Designing a nanobody against a bacterial YdhG-like protein

A binder must displace water from the surface it covers, which is favorable over hydrophobic side chains but costly over polar groups unless their hydrogen bonds are replaced. This site on a bacterial YdhG-like domain-containing protein posed both cases together, mixing aliphatic side chains with exposed backbone and charges. All structures and binding outcomes here were computed, and none was measured.

The target sequence was: MSDSTVEDFLKSYNPEVRQLVLKTRAVVLAVIPDAIEQVDSPSKIIAYGFGLKYADLICAIAPYKSYVNLIFSQAAQLPDPRGLLTGTGKRARHVKIKTATDIESPGVRSLLEAAVASMTH

The starting nanobody was: QVQLQESGGGLVQAGGSLRLSCTVSGRDLGSDVLGWFRQAAGKGREFVAAMIWDRDITYHTDSVKGRFTISKDSAKNTMYLQMNSLKPEDTAVYYCAHIRRTYVDNLESGVDNWGQGTQVTVSS

The predicted pose of the binder on its target:
């Protein structure tokens, strides 16, 4: 049932981007199976966290025309030894995902695991 | 478009209980977030409690925690707010809300549809 909401959100994106989102989503949910998933259509993201407020946000998937960003809301203190995070915000950073290989990078899984660990403290 | 209708408000003595209902129509609820807000006379609208409809997950503001319980009846598309140990400061118009955007600092800013409100008056 939650899959139909994600499917509706993705209807306006081309098939390659839809597949990147779905593969990224699968990785996120594999690392964080208990995440509360919320589609925010006005912001054009799929958000994941353990509550309802911004401080509870772990990450979000933002599709674009030809790529996907995996956004980490509180990334300033995340270990990123592979240098995958980019962006200029005070706290949020993202991993740019252009291909399925980018999603499969061990660095993406490591970042997700670190983000979850930082929330449980 | 979701429609929300509250009921169950009224006058009650301090220490008493009321149960508010919010019937939802116009949309099949899945992982939608529904909530209760309240507005005392002359004050802004404040968050009380929320639930994720298809999950067993609820949230309550600190001032009502332990006294108010949010719940649902899926067959009736109805959310409830059970209010126990009521105090005069709980006097307010209570609104049912559909919260479209979460992961925000102010949950009111994420609301896209409000009910018309139901008055709760707690006398001393």
């Amino acid at each position: 049932m939650s899959d139909s909401t994600v499917e509706d959100f993705l209807k306006s994106y081309n098939p390659e981007v839809r597949q990147l989102v779905l593969k990224t989503r699968a990785v996120v949910l594999a690392v964080i199976p208990d995440a509360i998933e919320q589609v925010d259509s006005p912001s054009k993201i799929i958000a994941y966290g353990f509550g309802l407020k911004y401080a509870d946000l772990i990450c979000a998937i933002a599709p674009y025309k030809s790529y996907v960003n995996l956004i980490f809301s509180q990334a300033a203190q995340l270990p990123d030894p592979r240098g995958l995070l980019t962006g200029t915000g005070k706290r949020a950073r993202h991993v740019k995902i252009k291909t399925a290989t980018d999603i499969e990078s061990p660095g993406v899984r490591s970042l997700l695991e670190a983000a979850v660990a930082s929330m449980t403290h | 478009q979701v429609q929300l209708q509250e009921s169950g408000g009224g006058l009650v003595q301090a220490g008493g209980s009321l149960r508010l209902s919010c019937t939802v129509s116009g949309r099949d609820l899945g992982s939608d977030v529904l909530g209760w807000f309240r507005q005392a006379a002359g004050k802004g609208r404040e968050f009380v409690a929320a639930m994720i409809w298809d999950r067993d997950i609820t949230y309550h503001t600190d001032s009502v925690k332990g006294r108010f319980t949010i719940s649902k009846d899926s067959a009736k598309n109805t959310m409830y707010l059970q209010m126990n140990s009521l105090k005069p400061e709980d006097t307010a118009v209570y609104y049912c809300a559909h919260i479209r955007r979460t992961y925000v600092d102010n949950l009111e800013s994420g609301v896209d549809n409000w009910g018309q409100g139901t008055q709760v008056t707690v006398s001393s």

Numbering is sequential along each chain, without an antibody scheme. The nanobody's three binding loops, CDR1 to CDR3, gathered around target L52, with CDR3 also reaching the nearby strands. Each variant was made from the best design so far, called the template.

The first variant combined Y103→F and L107→S in CDR3. Y103 had lain against target Q38, A47 to G49, G51, K53, D56 and L57, hydrogen-bonding to the backbone of I36, G49 and G51, while binder L107 had touched target L52. Against the template, the pair lost heavily on predicted binding. No reliable pose emerged, so lost hydrogen bonds and lost hydrophobic cover were both possible causes.

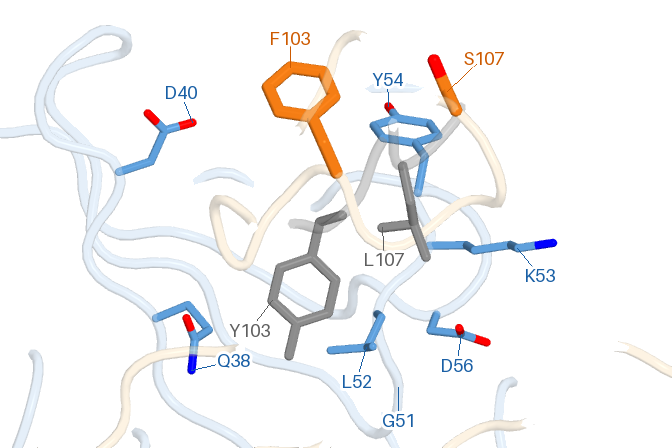
Y103→F and L107→S are overlaid on the earlier pose, with old side chains gray, new ones orange and target residues, including Q38 and L52, blue. Each close-up shows one of several predicted models, with close polar atoms joined by dashes; a bond that most other predictions lack is treated as absent in the text.

Next came V33→I in CDR1 and Y59→H in CDR2. Both original residues had touched target L52, and the tyrosine also G51. In the predictions, the pair appeared neutral. I33 kept its contact, H59 shifted to target K53, and binder V104 lost its backbone bond to target Y54, suggesting some tolerance for rearrangement.

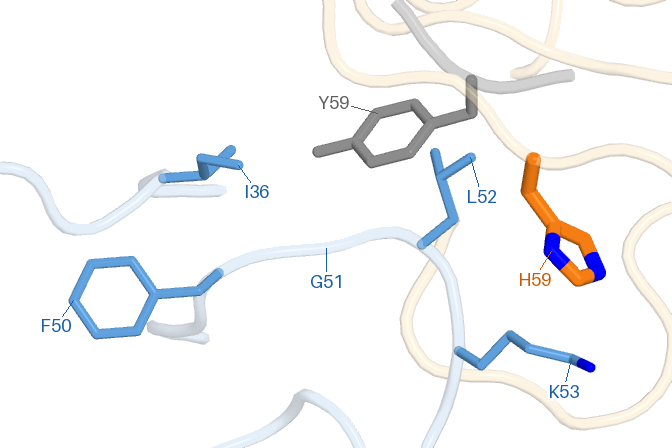
Y59→H is shown with target G51, L52 and K53.

R55→K altered a CDR2 arginine that had hydrogen-bonded to the backbone of target A35. The computed verdict was neutral for binding, and the template stayed. Lysine only grazed target P33 to A35, so the arginine's bond probably contributed little.

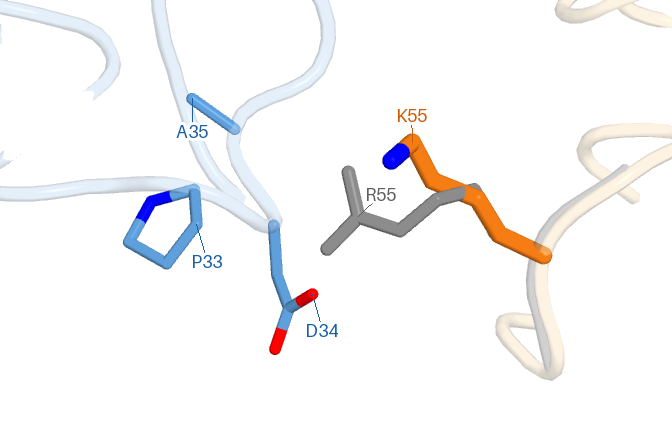
R55→K is shown near target P33, D34 and A35, with the old binder overlaid on the new pose.

T102→H was then paired with Y103→F. T102 had rested on target L52, beside the tyrosine and its hydrogen bonds. Against the template, this variant roughly tied on predicted binding. H102 added packing and a bond from its backbone to target Q38. F103 gave up the hydroxyl's bonds but kept most ring contacts and the backbone pairing with target L52. The hydroxyl seemed dispensable, although gains elsewhere could have masked a cost.

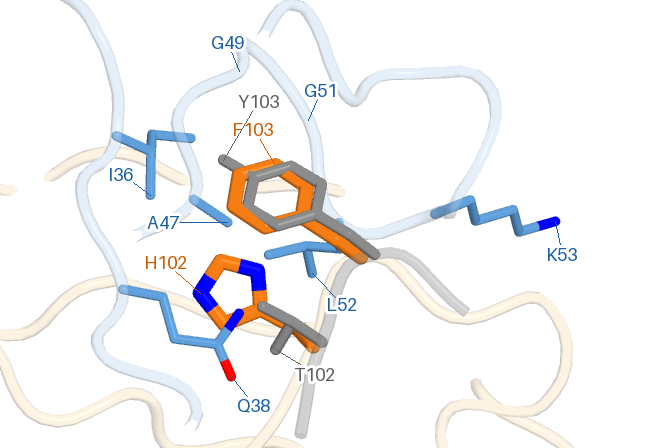
T102→H and Y103→F are shown with target I36, Q38, G49 and L52.

Another variant joined R100→L with Y103→L. Unlike the well-embedded tyrosine, R100 had only brushed target V39, S41 and P42. The pair appeared to compromise modelled binding and gave no dependable pose. Leucine may have been a poor replacement for a broad, flat ring, but its effect was not isolated.

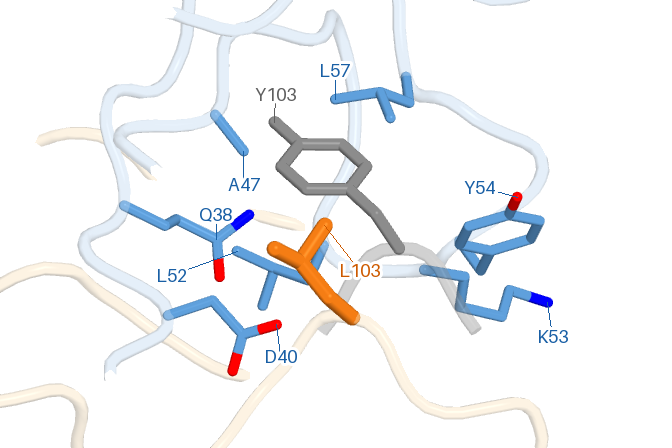
Y103→L is shown with target Q38, A47, L52 and L57.

Y103→F was next combined with V104→T. Next to the tyrosine's contacts, V104 had paired backbone to backbone with target Y54. The computed verdict was stabilizing for binding, and both substitutions entered the template. F103 lay against target I36 and much of the tyrosine's old surface, while T104 paired with the backbone of target L52. Binder R101 lost its salt bridge to target D40. These contacts did not clearly explain the gain, and neither substitution could be credited alone.

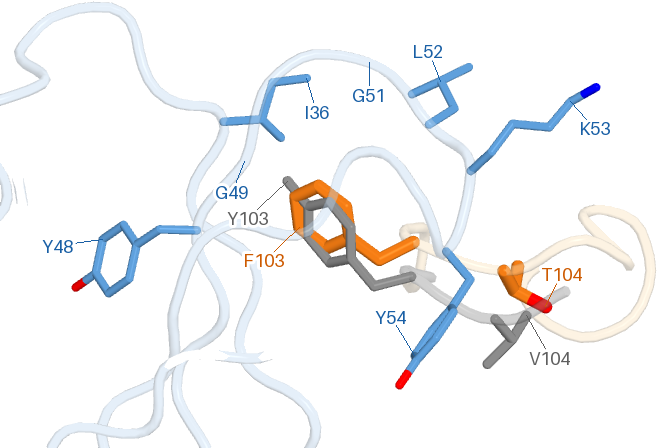
Y103→F and V104→T are shown with target I36, G49, L52 and Y54.

T102→I, made alone, replaced the threonine resting on target L52. Against the template, it won on predicted binding and was carried forward. I102 kept that contact, packed against target Q38 and bonded to it through its own backbone. A larger, nonpolar side chain probably suited the space between the leucine and the glutamine's methylene groups.

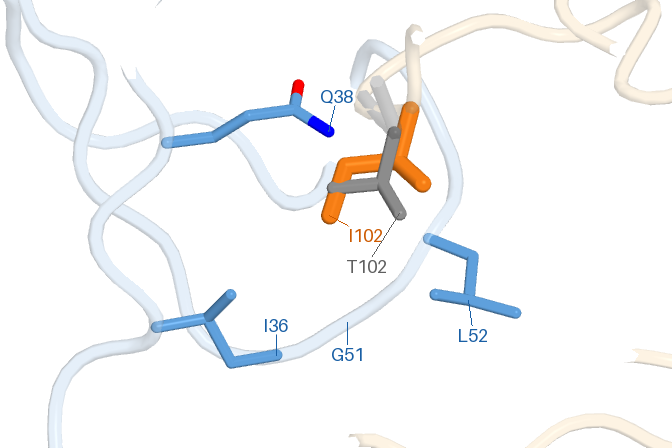
T102→I is shown with target I36, Q38, G51 and L52.

R100→K and F103→R followed. In this template, R100 had a backbone bond to target Q38 and a salt bridge with D40, while F103 lay against target I36, A47 to G49, G51 and L57. In the predictions, the pair appeared to compromise binding severely, leaving no trustworthy pose. Since lysine preserved the charge at 100, the likelier cause was placing arginine's charge in the ring's largely nonpolar site.

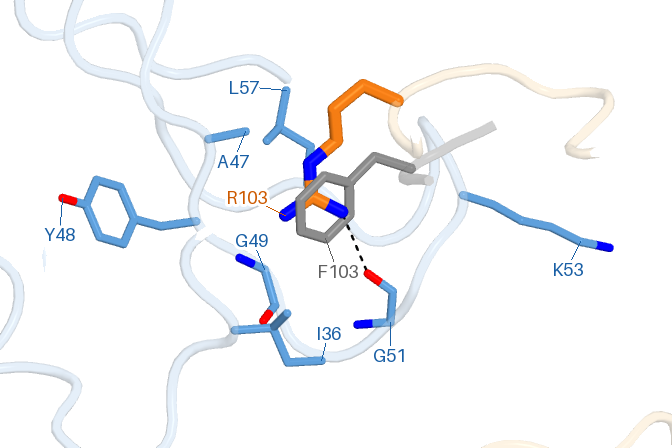
F103→R is shown with target I36, A47, Y48 and L57.

S31→K changed a CDR1 serine that had no consistent target contact. The computed verdict was neutral for binding, and it was not kept. K31 formed a salt bridge with target E37 but also approached target R25, so attraction and repulsion may have cancelled.

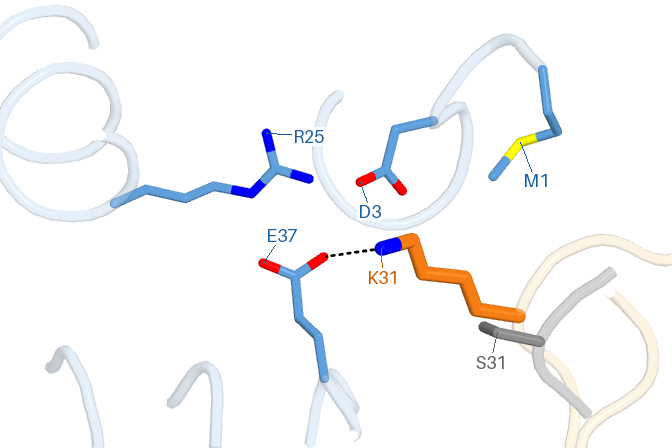
S31→K is shown with target R25 and E37.

S31→P was tried with E108→L in CDR3, where the glutamate had likewise lacked a regular partner. Against the template, the pair likely tied on predicted binding. P31 touched target S2 and L108 made no lasting contact, suggesting that both positions were peripheral.

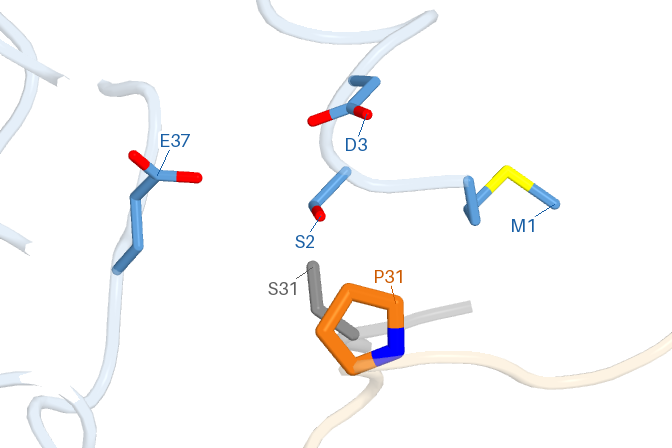
S31→P is shown with target M1, S2 and D3.

I102→N and F103→Q put amides in place of the isoleucine against target Q38 and L52 and the ring against I36 and L57. Together they appeared to weaken modelled binding drastically, and the complex could not be placed with confidence. Burying amides without suitable partners is costly, which plausibly compounded the loss of hydrophobic packing.

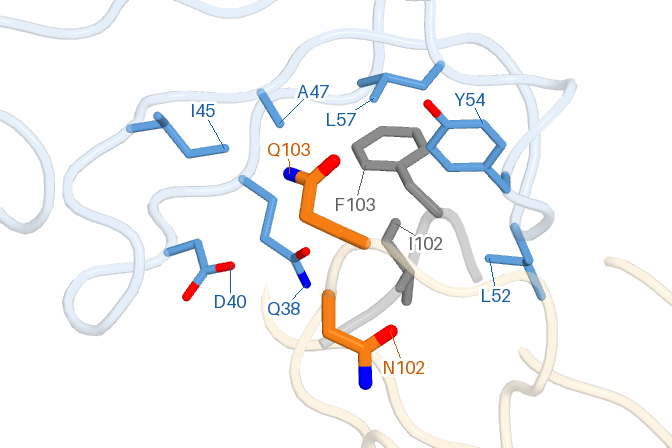
I102→N and F103→Q are overlaid on the earlier pose near target Q38, A47, L52 and L57.

T104→G removed the side chain of a residue whose backbone had paired with target L52. The computed verdict was strongly destabilizing for binding, with no reliable pose. Glycine can make the same backbone bond, so flexibility was a likely cause. Threonine and valine both branch at the beta carbon, which restricts the backbone and may have held this loop in shape.

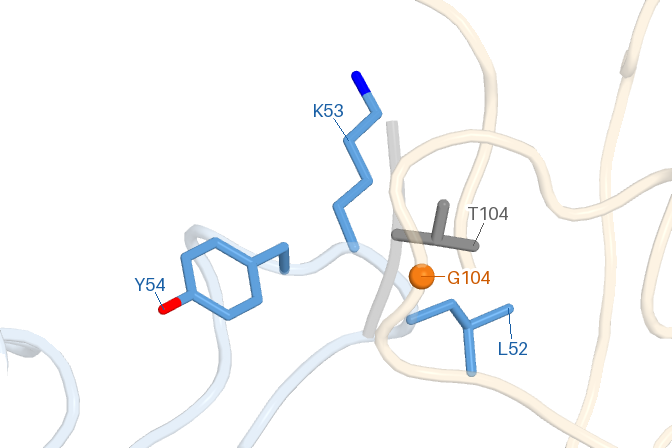
T104→G is shown with target L52, K53 and Y54.

R101→M came together with F103→L. R101 had only skimmed target Q38 and D40, whereas the ring had lain against target I36, A47 to G49, G51 and L57. Against the template, the pair lost by a wide margin on predicted binding, and its pose was uncertain. Both variants with leucine at 103 had now fared poorly, suggesting that hydrophobicity without a ring was insufficient there, although each had also removed an arginine.

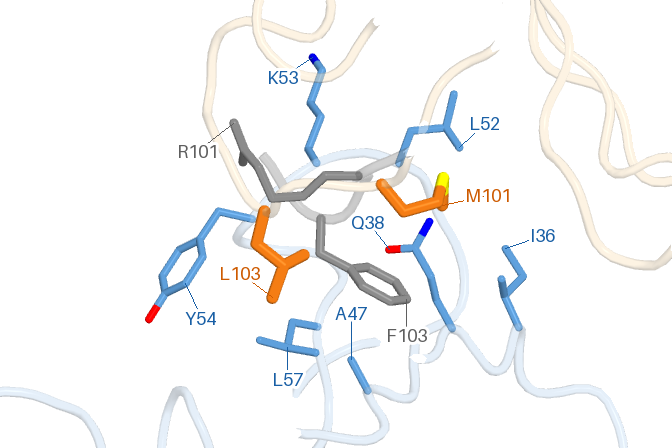
R101→M and F103→L are overlaid on the earlier pose near target I36, Q38, A47 and L57.

I102→V and T104→V shortened the side chain against target Q38 and L52 and restored valine where the backbone paired with L52. In the predictions, the pair appeared to compromise binding. V102 still touched the leucine but no longer engaged target Q38. V104 kept the pairing, although binder D105 lost a bond to the backbone of target Y54. Either substitution could have been responsible.

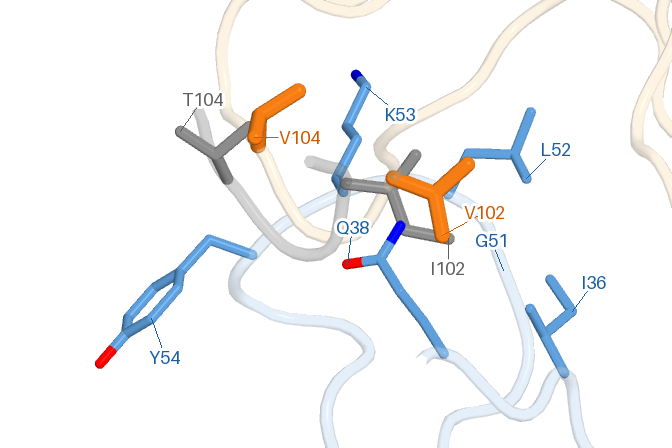
I102→V and T104→V are shown with target Q38, L52 and Y54.

L107→F and S109→A lay farther along CDR3. L107 had rested on target L52, and S109 had no regular target partner. The computed verdict was stabilizing for binding, and both substitutions were kept. F107 spanned target L52 and K53, while A109 made no lasting contact. Neighboring contacts shifted too: binder I52 met target L52 as binder F47 left it, and binder I57 took over from Y59 against target I36. The broader ring may have helped by covering the lysine's aliphatic stem as well as the leucine, but its effect was not separated from the alanine's.

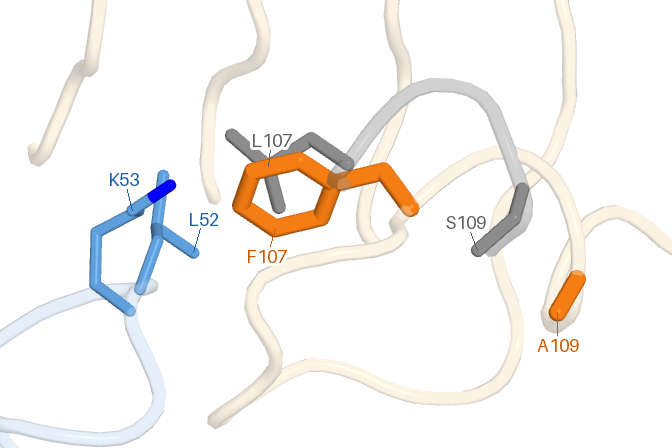
L107→F and S109→A are shown with target L52 and K53.

This variant was the best overall, with far better predicted binding than the starting nanobody and a confidently modelled interface. It carried T102→I, Y103→F, V104→T, L107→F and S109→A, all in CDR3.

Its sequence was: QVQLQESGGGLVQAGGSLRLSCTVSGRDLGSDVLGWFRQAAGKGREFVAAMIWDRDITYHTDSVKGRFTISKDSAKNTMYLQMNSLKPEDTAVYYCAHIRRIFTDNFEAGVDNWGQGTQVTVSS

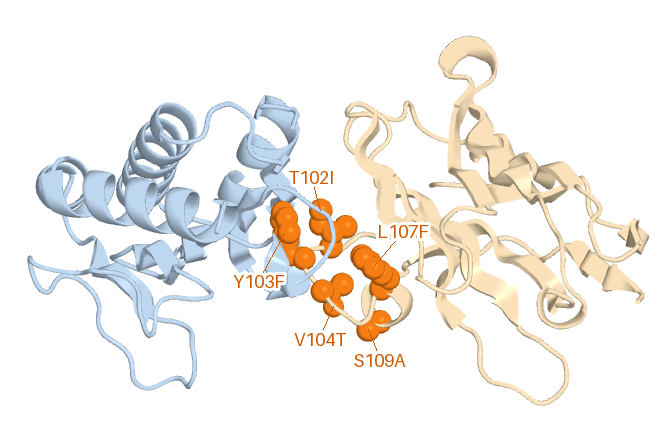
The whole final complex is shown with the target pale blue, the binder pale orange and the substituted side chains as orange spheres.

For this target, the predictions favored a CDR3 that paired with the exposed backbone of target L52 and Y54 while covering the nonpolar surface nearby. They favored an aromatic ring at binder position 103, with no need for a hydroxyl, and isoleucine at 102 to reach both target Q38 and L52. A beta-branched residue suited 104, threonine in the best design, and a large hydrophobic side chain appeared to suit 107. Binder I52, I57 and Y59 completed the packing over target I36, L52 and K53. The predictions disfavored glycine at 104, as well as variants with leucine, glutamine or arginine at 103, asparagine at 102 or serine at 107, although only the glycine was tested alone. New contacts at the rim, even a salt bridge, brought no clear predicted gain.